A tryptophan, sharing a helical stretch with an isoleucine and a phenylalanine, is the most distinctive residue of this site on the peptidase S9 prolyl oligopeptidase catalytic domain-containing protein from Bradyrhizobium. The binder is an 88-residue miniprotein that faces it with three helices. All structures and effects described here come from computation, not from experiment.

Target sequence: MRQIIFSMVVVLSFSSAHAEMVKIPWHTSAQSSPWIPGNDYIDGWTKNFMDGTIEEKRKVKAEGELQADMMRPQGAKGLIPFVIMLHGCDGFGRVEKKWGRDYGGRLVGAGYGVLLLDSFGSRGLGPDGVCADPSQLTWARRRADDAYAALDWLIGQKIADPKQVYVLGRSNGATTTLIIMNRAIGDLHEHMFAGGFAMQPSCYLMKSVEFYAPVHLFLAEKDEATSPVLCGQMAESKRSIPVKSVLWKEANHSFEDHEPIHVFHGYHVGYNAAAAEGTIKAIISVLNEAKKAQN

Starting binder: MKNKNGNITRKEFLDLVDEFRKILKKKYKKALKKSKGDPVKQKRAKTLYRYYKQLLNNIADMAKYTDNLKDLLIELFEVMADAHYELS

Modelled complex:
């Protein structure tokens, strides 16, 4: 009598965090500035500005909608802590979405809600976002309003704990994070962030900034796009609320991107495993300690 | 403001920042006058003036040491365009 053995194949399904697209009302935002050609344009603009005859050719939308992907821990009940994630200058394409899923998935697995905020696709900006735009700071300033609109939305929907909403930005989104956390900007808003995490920000205009909550910098030693030197100097400055920094040895700009080292807009970028893993571990550690202090 | 070859000198750059500080102060005073009797708009004007003044100070500091005055000049003009928009 031959015994028929039925092999039971156990299929292990990995539950990935599912992103839910949401639409967030926002107030004012500037269209991208055109490239300012040569000194002749600057001289003409200077004269018009000094004379008070500024040409009003730049169209600025007063309001609109932002698209965002929201991820939450499975079975989350009531108000939870949240992290708003801010993409780089290239917008919310394949690479930025992968960063959002990788880091966002880790944050969700640690018990945090995540909002991946799309500042550029929502404005109909092209596939290269604003990376060729001459003024990264102006875009970072406008994106700060986007982040505060998202904060207000999360609180108004009764989704996020108002005392535990954080911002995490990379590159242009990291510079945006520093603007968000500036006390002068925070004072414009009813709700404020509990803290900010900035991966490879520009710090050359942030030296004397006072922040209203803790700020953490994650820097790359070989960063050609946003020098770690000025960010290190900013972190060493005496402040009422300290800035902490980590400098990843041997890392290039965009060390969290799973791409080989390559040239992007004139500088070397690409993956560094120690920096990428160490950064998300450090962020979760800070968040977990802050959560304990709330209890 | 440019030299013979169209490149701004460090001195010309810093002089321009000083002129922009004066312009920012005039825009701030006008914003305060236009918002008289509105404490919310008054607070906004004061806060934004502090923010843009801080940016101008940081730009002036960078101009003392950078070899890239052309890119910093673009940032300076974009900051002042932003200040004009926000304070108008």
């Amino acid at each position: 009598m031959r015994q028929i053995i039925f092999s039971m194949v156990v299929v292990l399904s990995f539950s990935s965090a599912h992103a839910e697209m949401v639409k967030i009302p926002w107030h004012t935002s500037a269209q991208s500035s055109p490239w300012i050609p040569g000194n002749d344009y600057i001289d003409g603009w200077t004269k018009n500005f000094m004379d008070g005859t500024i040409e009003e050719k730049r169209k600025v939308k007063a309001e609109g909608e932002l698209q965002a992907d929201m991820m939450r821990p499975q079975g989350a009940k009531g108000l939870i802590p949240f992290v708003i994630m801010l993409h780089g200058c290239d917008g919310f394409g394949r690479v930025e979405k992968k960063w959002g899923r990788d880091y966002g998935g880790r944050l969700v697995g640690a018990g945090y809600g995540v909002l991946l905020l799309d500042s550029f696709g929502s404005r109909g900006l092209g596939p290269d976002g604003v990376c060729a735009d001459p003024s990264q700071l102006t875009w970072a300033r406008r994106r700060a309003d986007d982040a505060y609109a998202a904060l207000d939305w999360l609180i108004g929907q009764k989704i996020a704990d108002p005392k535990q909403v954080y911002v995490l930005g990379r590159s242009n989104g990291a510079t945006t994070t520093l603007i968000i956390m500036n006390r002068a900007i925070g004072d414009l808003h009813e709700h404020m962030f509990a803290g900010g995490f900035a991966m490879q920000p520009s710090c050359y205009l942030m030296k004397s900034v006072e922040f209203y909550a803790p700020v953490h910098l994650f820097l790359a030693e070989k960063d050609e796009a946003t020098s770690p030197v000025l960010c290190g100097q900013m972190a060493e400055s005496k402040r009422s609320i300290p800035v902490k920094s980590v400098l990843w040895k041997e890392a290039n700009h965009s060390f969290e991107d799973h791409e080989p080292i390559h040239v992007f807009h004139g500088y070397h970028v690409g993956y560094n495993a120690a920096a990428a893993e160490g950064t998300i571990k450090a962020i979760i550690s800070v968040l977990n300690e802050a959560k304990k202090a709330q209890n | 403001m440019k030299n013979k070859n169209g490149n701004i000198t460090r001195k010309e750059f810093l002089d321009l920042v000083d002129e922009f500080r004066k312009i920012l102060k005039k825009k701030y005073k006008k914003a305060l006058k236009k918002s008289k009797g509105d404490p919310v708009k008054q607070k906004r004007a004061k806060t934004l003036y502090r923010y843009y003044k801080q940016l101008l100070n940081n730009i002036a500091d960078m101009a003392k040491y950078t070899d890239n005055l052309k890119d910093l000049l673009i940032e300076l003009f974009e900051v002042m365009a932003d200040a004009h928009y926000e304070l108008s």

Each variant is built on the parent, the best design so far, and compared with it.

## Variant 1: position 23

With p.Ile23Glu, in helix 1, the design ranks about level with the parent, which stays. The isoleucine rests against target Phe49 and Met50, whereas glutamate finds no lasting partner. The binder shifts, and its Asp61 forms a salt bridge with target Lys207, which may offset the lost hydrophobic contact.

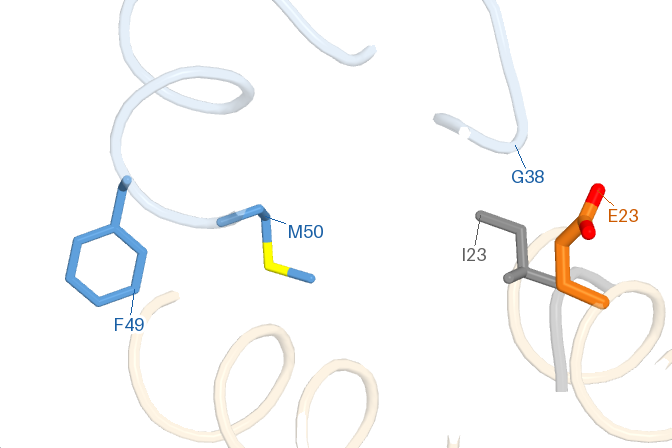
p.Ile23Glu near target Phe49 and Met50, with the old side chain gray, the new one orange and target residues blue. Throughout, dashed lines are the polar contacts of just the one model drawn; a bond that most other predictions lack is treated as absent in the text.

## Variant 2: position 55

The helix 2 change p.Leu55Phe scores below the parent and is dropped. Leucine only grazes target Leu205, while phenylalanine packs against it. The binder also moves, so the larger ring may gain its contact at the expense of the overall fit.

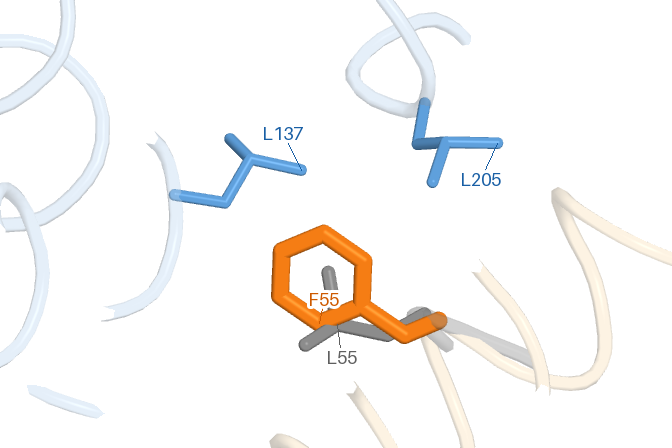
p.Leu55Phe with target Leu137 and Leu205.

## Variant 3: positions 44 and 74

Together, p.Arg44Leu in helix 2 and p.Ile74Trp in helix 3 are disfavored by the calculation. Leucine keeps the arginine's contact with target Leu188 and adds Gln31. Tryptophan retains target Pro134, hydrogen-bonds to its backbone and reaches Ile42. However, binder Ile23 loses target Met50, and binder Leu73 loses target Ile42. Neither change can be singled out, and both are discarded.

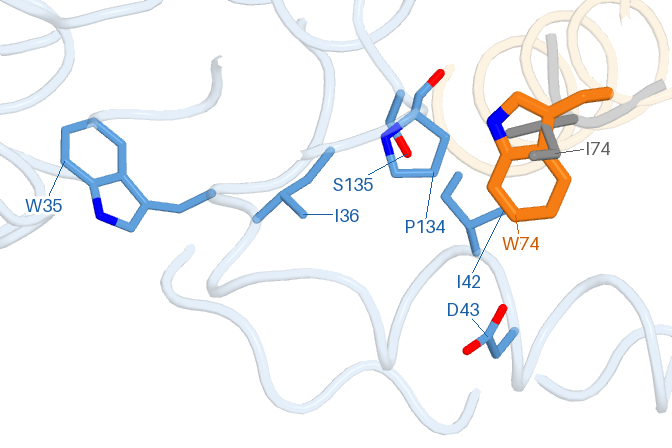
p.Ile74Trp with target residues including Ile42 and Pro134.

## Variant 4: position 48

The modelled interface deteriorates with p.Leu48Phe in helix 2, so leucine stays. Both side chains lie against target Leu188. Elsewhere, target Phe49 gains binder Phe20 but loses binder Lys27 and His84, suggesting that the bulkier ring disturbs packing some distance away.

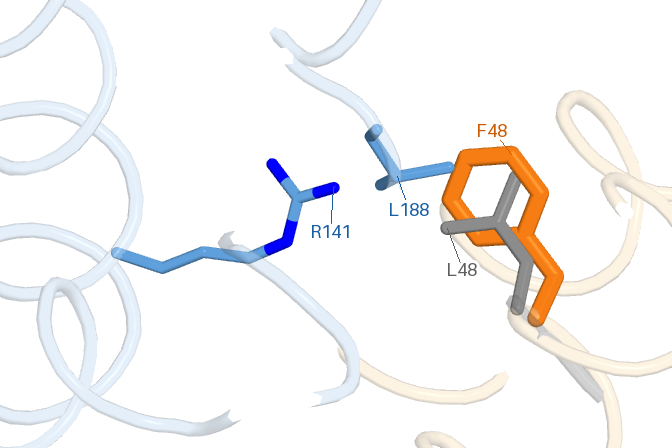
p.Leu48Phe with target Arg141 and Leu188.

## Variant 5: position 58

Carrying p.Asn58Asp in helix 2, this variant ranks higher and becomes the parent. Asparagine touches target Leu205 and hydrogen-bonds to its backbone. Aspartate gives up that bond but lies along Leu205, Lys207 and Ser208, with hydrogen bonds to the backbone and side chain of Ser208. Binder Asp61 also pairs with target Lys207. A carboxylate probably suits this loop because it can accept bonds from backbone amides and a hydroxyl, close to a positive charge.

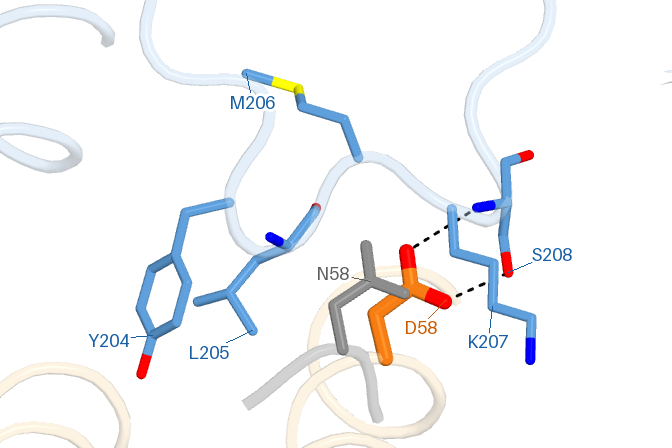
p.Asn58Asp beside the target loop from Tyr204 to Ser208.

## Variant 6: position 78

The calculation favors p.Glu78Gln in helix 3, and it is carried forward. Glutamate contacts target Ile36 and Ser135, and glutamine keeps only Ser135. Meanwhile, binder Lys27 regains target Phe49 and binder Tyr85 meets target Glu56. The local contacts do not explain the gain, though a neutral amide may be easier to bury here than a charge.

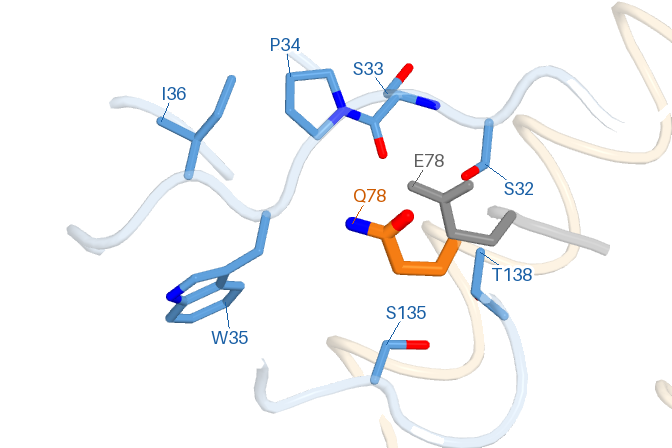
p.Glu78Gln with target residues including Ile36 and Ser135.

## Variant 7: position 72

Shortening a helix 3 side chain through p.Leu72Val gives a lower rank, and the parent stands. Leucine covers target Tyr204 and Leu205, but valine hardly reaches Tyr204. Binder Arg44 also loses its hydrogen bond to target Ser29. Valine is probably too short to fill this hydrophobic spot.

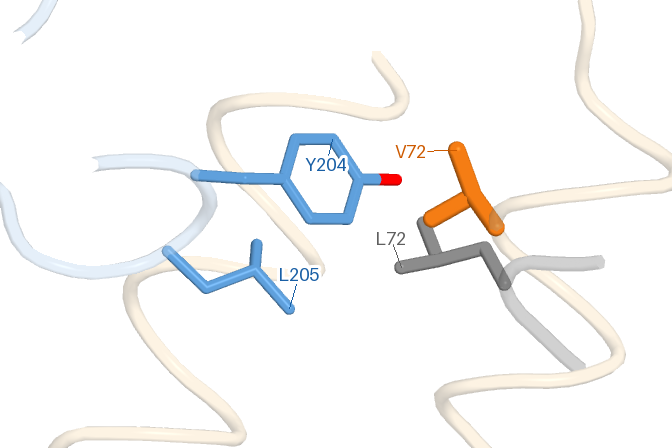
p.Leu72Val with target Tyr204 and Leu205.

## Variant 8: positions 54 and 86

Combining p.Gln54Met in helix 2 with p.Glu86Arg in helix 3 scores below the parent, and neither is kept. Methionine still touches target Ser208 but loses Val209 and the glutamine's hydrogen bond to Asn182. Arginine turns an unfavorable approach to target Asp145 into a salt bridge, yet forfeits the glutamate's bridge to Arg141 and its contacts with Ser29 and Ala30. Binder Arg50 also parts from target Asp187. The lost polar links may outweigh the new pairing, but the two changes cannot be separated.

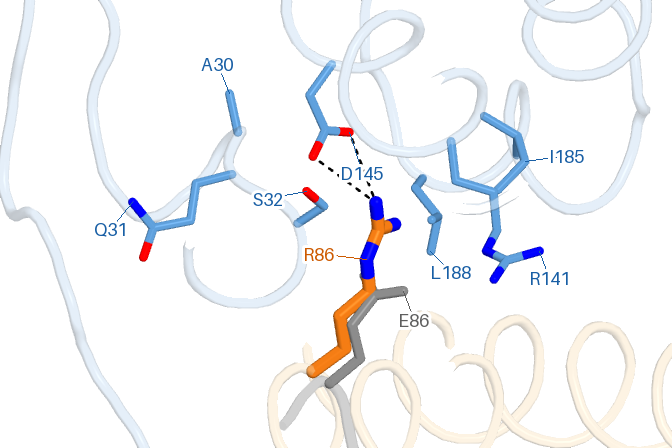
p.Glu86Arg with target residues including Arg141 and Asp145.

## Variant 9: position 75

The ranking hardly moves with p.Glu75Thr in helix 3, so glutamate remains. It hydrogen-bonds to target Ser135 and touches Leu205, whereas threonine settles against Tyr204, which binder Leu72 no longer contacts. The exchange appears roughly even.

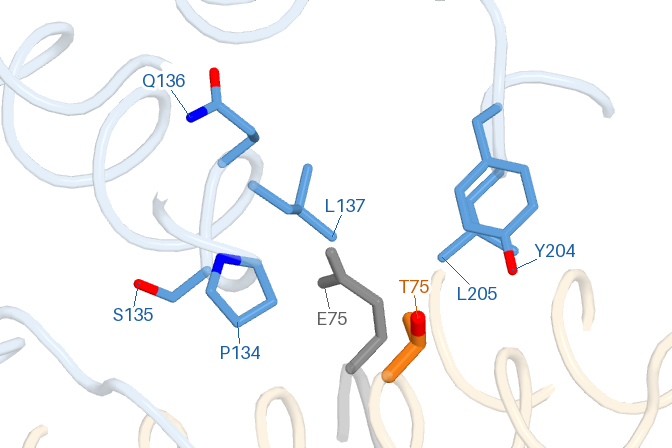
p.Glu75Thr with target Ser135, Tyr204 and Leu205 among the residues drawn.

## Variant 10: position 81

Also in helix 3, p.Ala81Asp scores on a par with the parent and is not adopted. Alanine sits against target Trp45. Aspartate keeps that contact, hydrogen-bonds to the tryptophan and forms a salt bridge with target Arg58. The cost of stripping water from a carboxylate may cancel these gains.

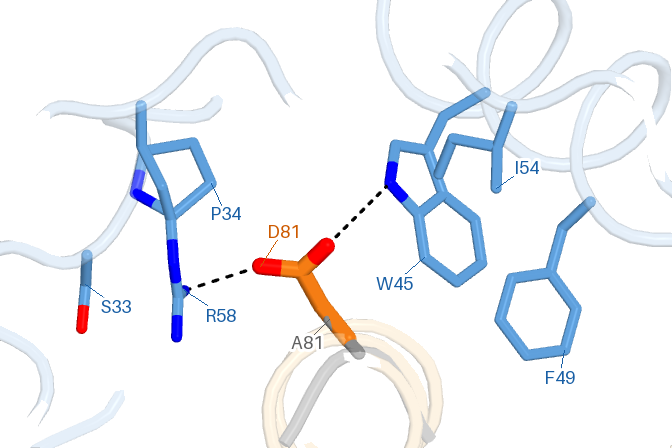
p.Ala81Asp with target residues including Trp45 and Arg58.

## Variant 11: positions 3 and 48

When p.Asn3Gly in the N-terminal loop accompanies p.Leu48Phe in helix 2, the design ranks lower and is set aside. Neither residue at position 3 holds a target contact. Phenylalanine again meets target Leu188, while binder Thr47 loses target Asp187 and binder Glu86 packs less against target Ser29. The ring is the likelier cause, since it was disfavored alone on an earlier parent.

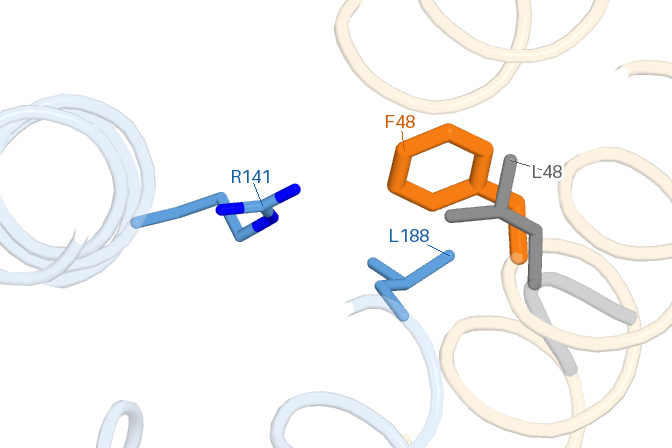
p.Leu48Phe beside target Arg141 and Leu188.

## Variant 12: position 44

Reversing a charge in helix 2 with p.Arg44Glu leaves the modelled interface about as good as before, and arginine stays. Its hydrogen bond to target Ser29 disappears, as glutamate merely brushes Ser29 and Leu188. Either the bond contributes little or new helix 3 contacts with target Ser33 and Thr138 compensate.

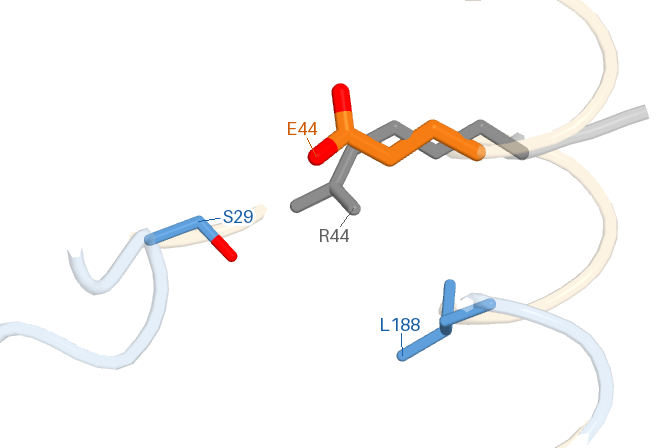
p.Arg44Glu with target Ser29 and Leu188.

## Variant 13: positions 1 and 74

The pair p.Met1Phe, at the N-terminus, and p.Ile74Val, in helix 3, ranks alongside the parent without replacing it. Phenylalanine packs against target Thr46, which methionine only skims. Valine keeps the isoleucine's contact with target Pro134 and adds Ile42. Binder His84 loses target Phe49, so hydrophobic contact seems mainly redistributed.

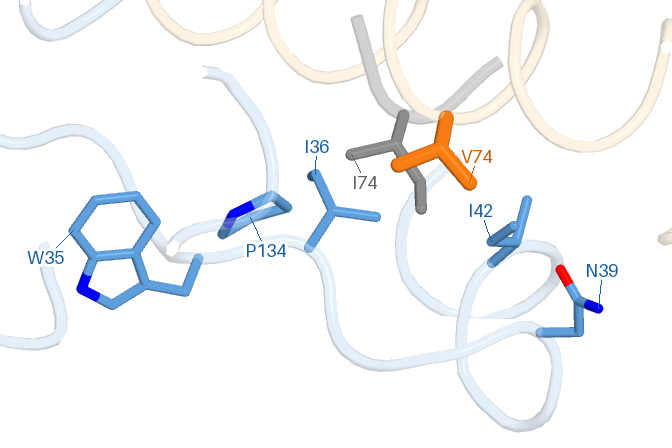
p.Ile74Val with target residues including Ile42 and Pro134.

## Variant 14: positions 47 and 62

With p.Thr47Ala and p.Met62His, both in helix 2, the modelled interface improves, and both are retained. Alanine keeps the threonine's contacts with target Asp187 and Leu188 but lets go of Ala184. Histidine stays on target Tyr204 without the methionine's reach to Leu205. Binder Tyr51 trades target Ala184 for Ile179, and binder Glu75 gains target Tyr204 while losing its bond to Ser135. The helix may seat better, although neither change can claim the credit alone.

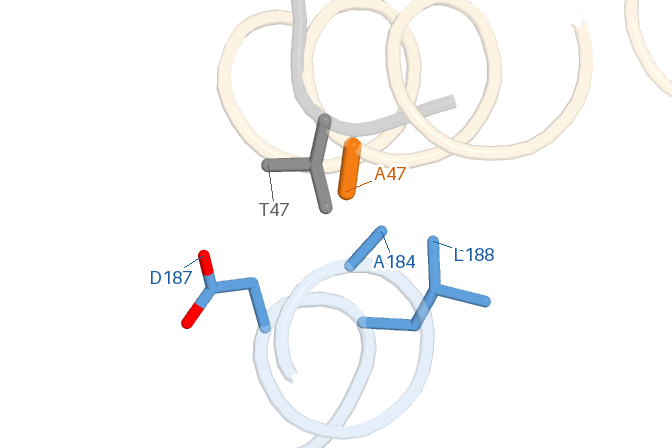
p.Thr47Ala with target Ala184, Asp187 and Leu188.

## The resulting design

The best design carries p.Thr47Ala, p.Asn58Asp, p.Met62His and p.Glu78Gln. It scores far above the starting binder, and its interface is predicted with confidence.

Final binder: MKNKNGNITRKEFLDLVDEFRKILKKKYKKALKKSKGDPVKQKRAKALYRYYKQLLNDIADHAKYTDNLKDLLIELFQVMADAHYELS

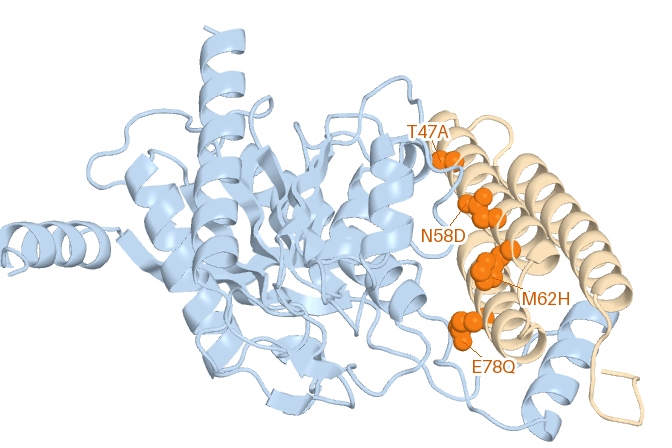
The whole final complex, with the target pale blue, the binder pale orange and the changed side chains as orange spheres.

## What this target wants

The predictions favor polar partners for the target's loops. Binder Asp58 accepts hydrogen bonds from target Lys207 and Ser208, supported by an Asp61 salt bridge to Lys207. Neutral Gln78 is preferred to glutamate, and in the final model it bonds to target Ser135 and the backbone of Ser33 and Trp35. Binder Gln54 and Glu86 engage target Asn182 and Arg141, and replacing them together is disfavored.

Hydrophobic contacts complete the modelled interface. Binder Phe20, Ile23 and Met80 cover target Phe49, binder Phe77 meets target Ile42, and binder Tyr51 lies against target Arg141, Ile179 and Ile185. Leucine suits position 48, facing target Leu188, while Ala47 and His62 are favored as a pair.

The calculations argue against phenylalanine at binder positions 48 and 55, valine at 72, and leucine at 44 combined with tryptophan at 74. The single substitutions tried at 23, 44, 75 and 81 make little difference, even where they add a salt bridge. Extra bulk or extra contacts alone do not ensure tighter predicted binding to this target.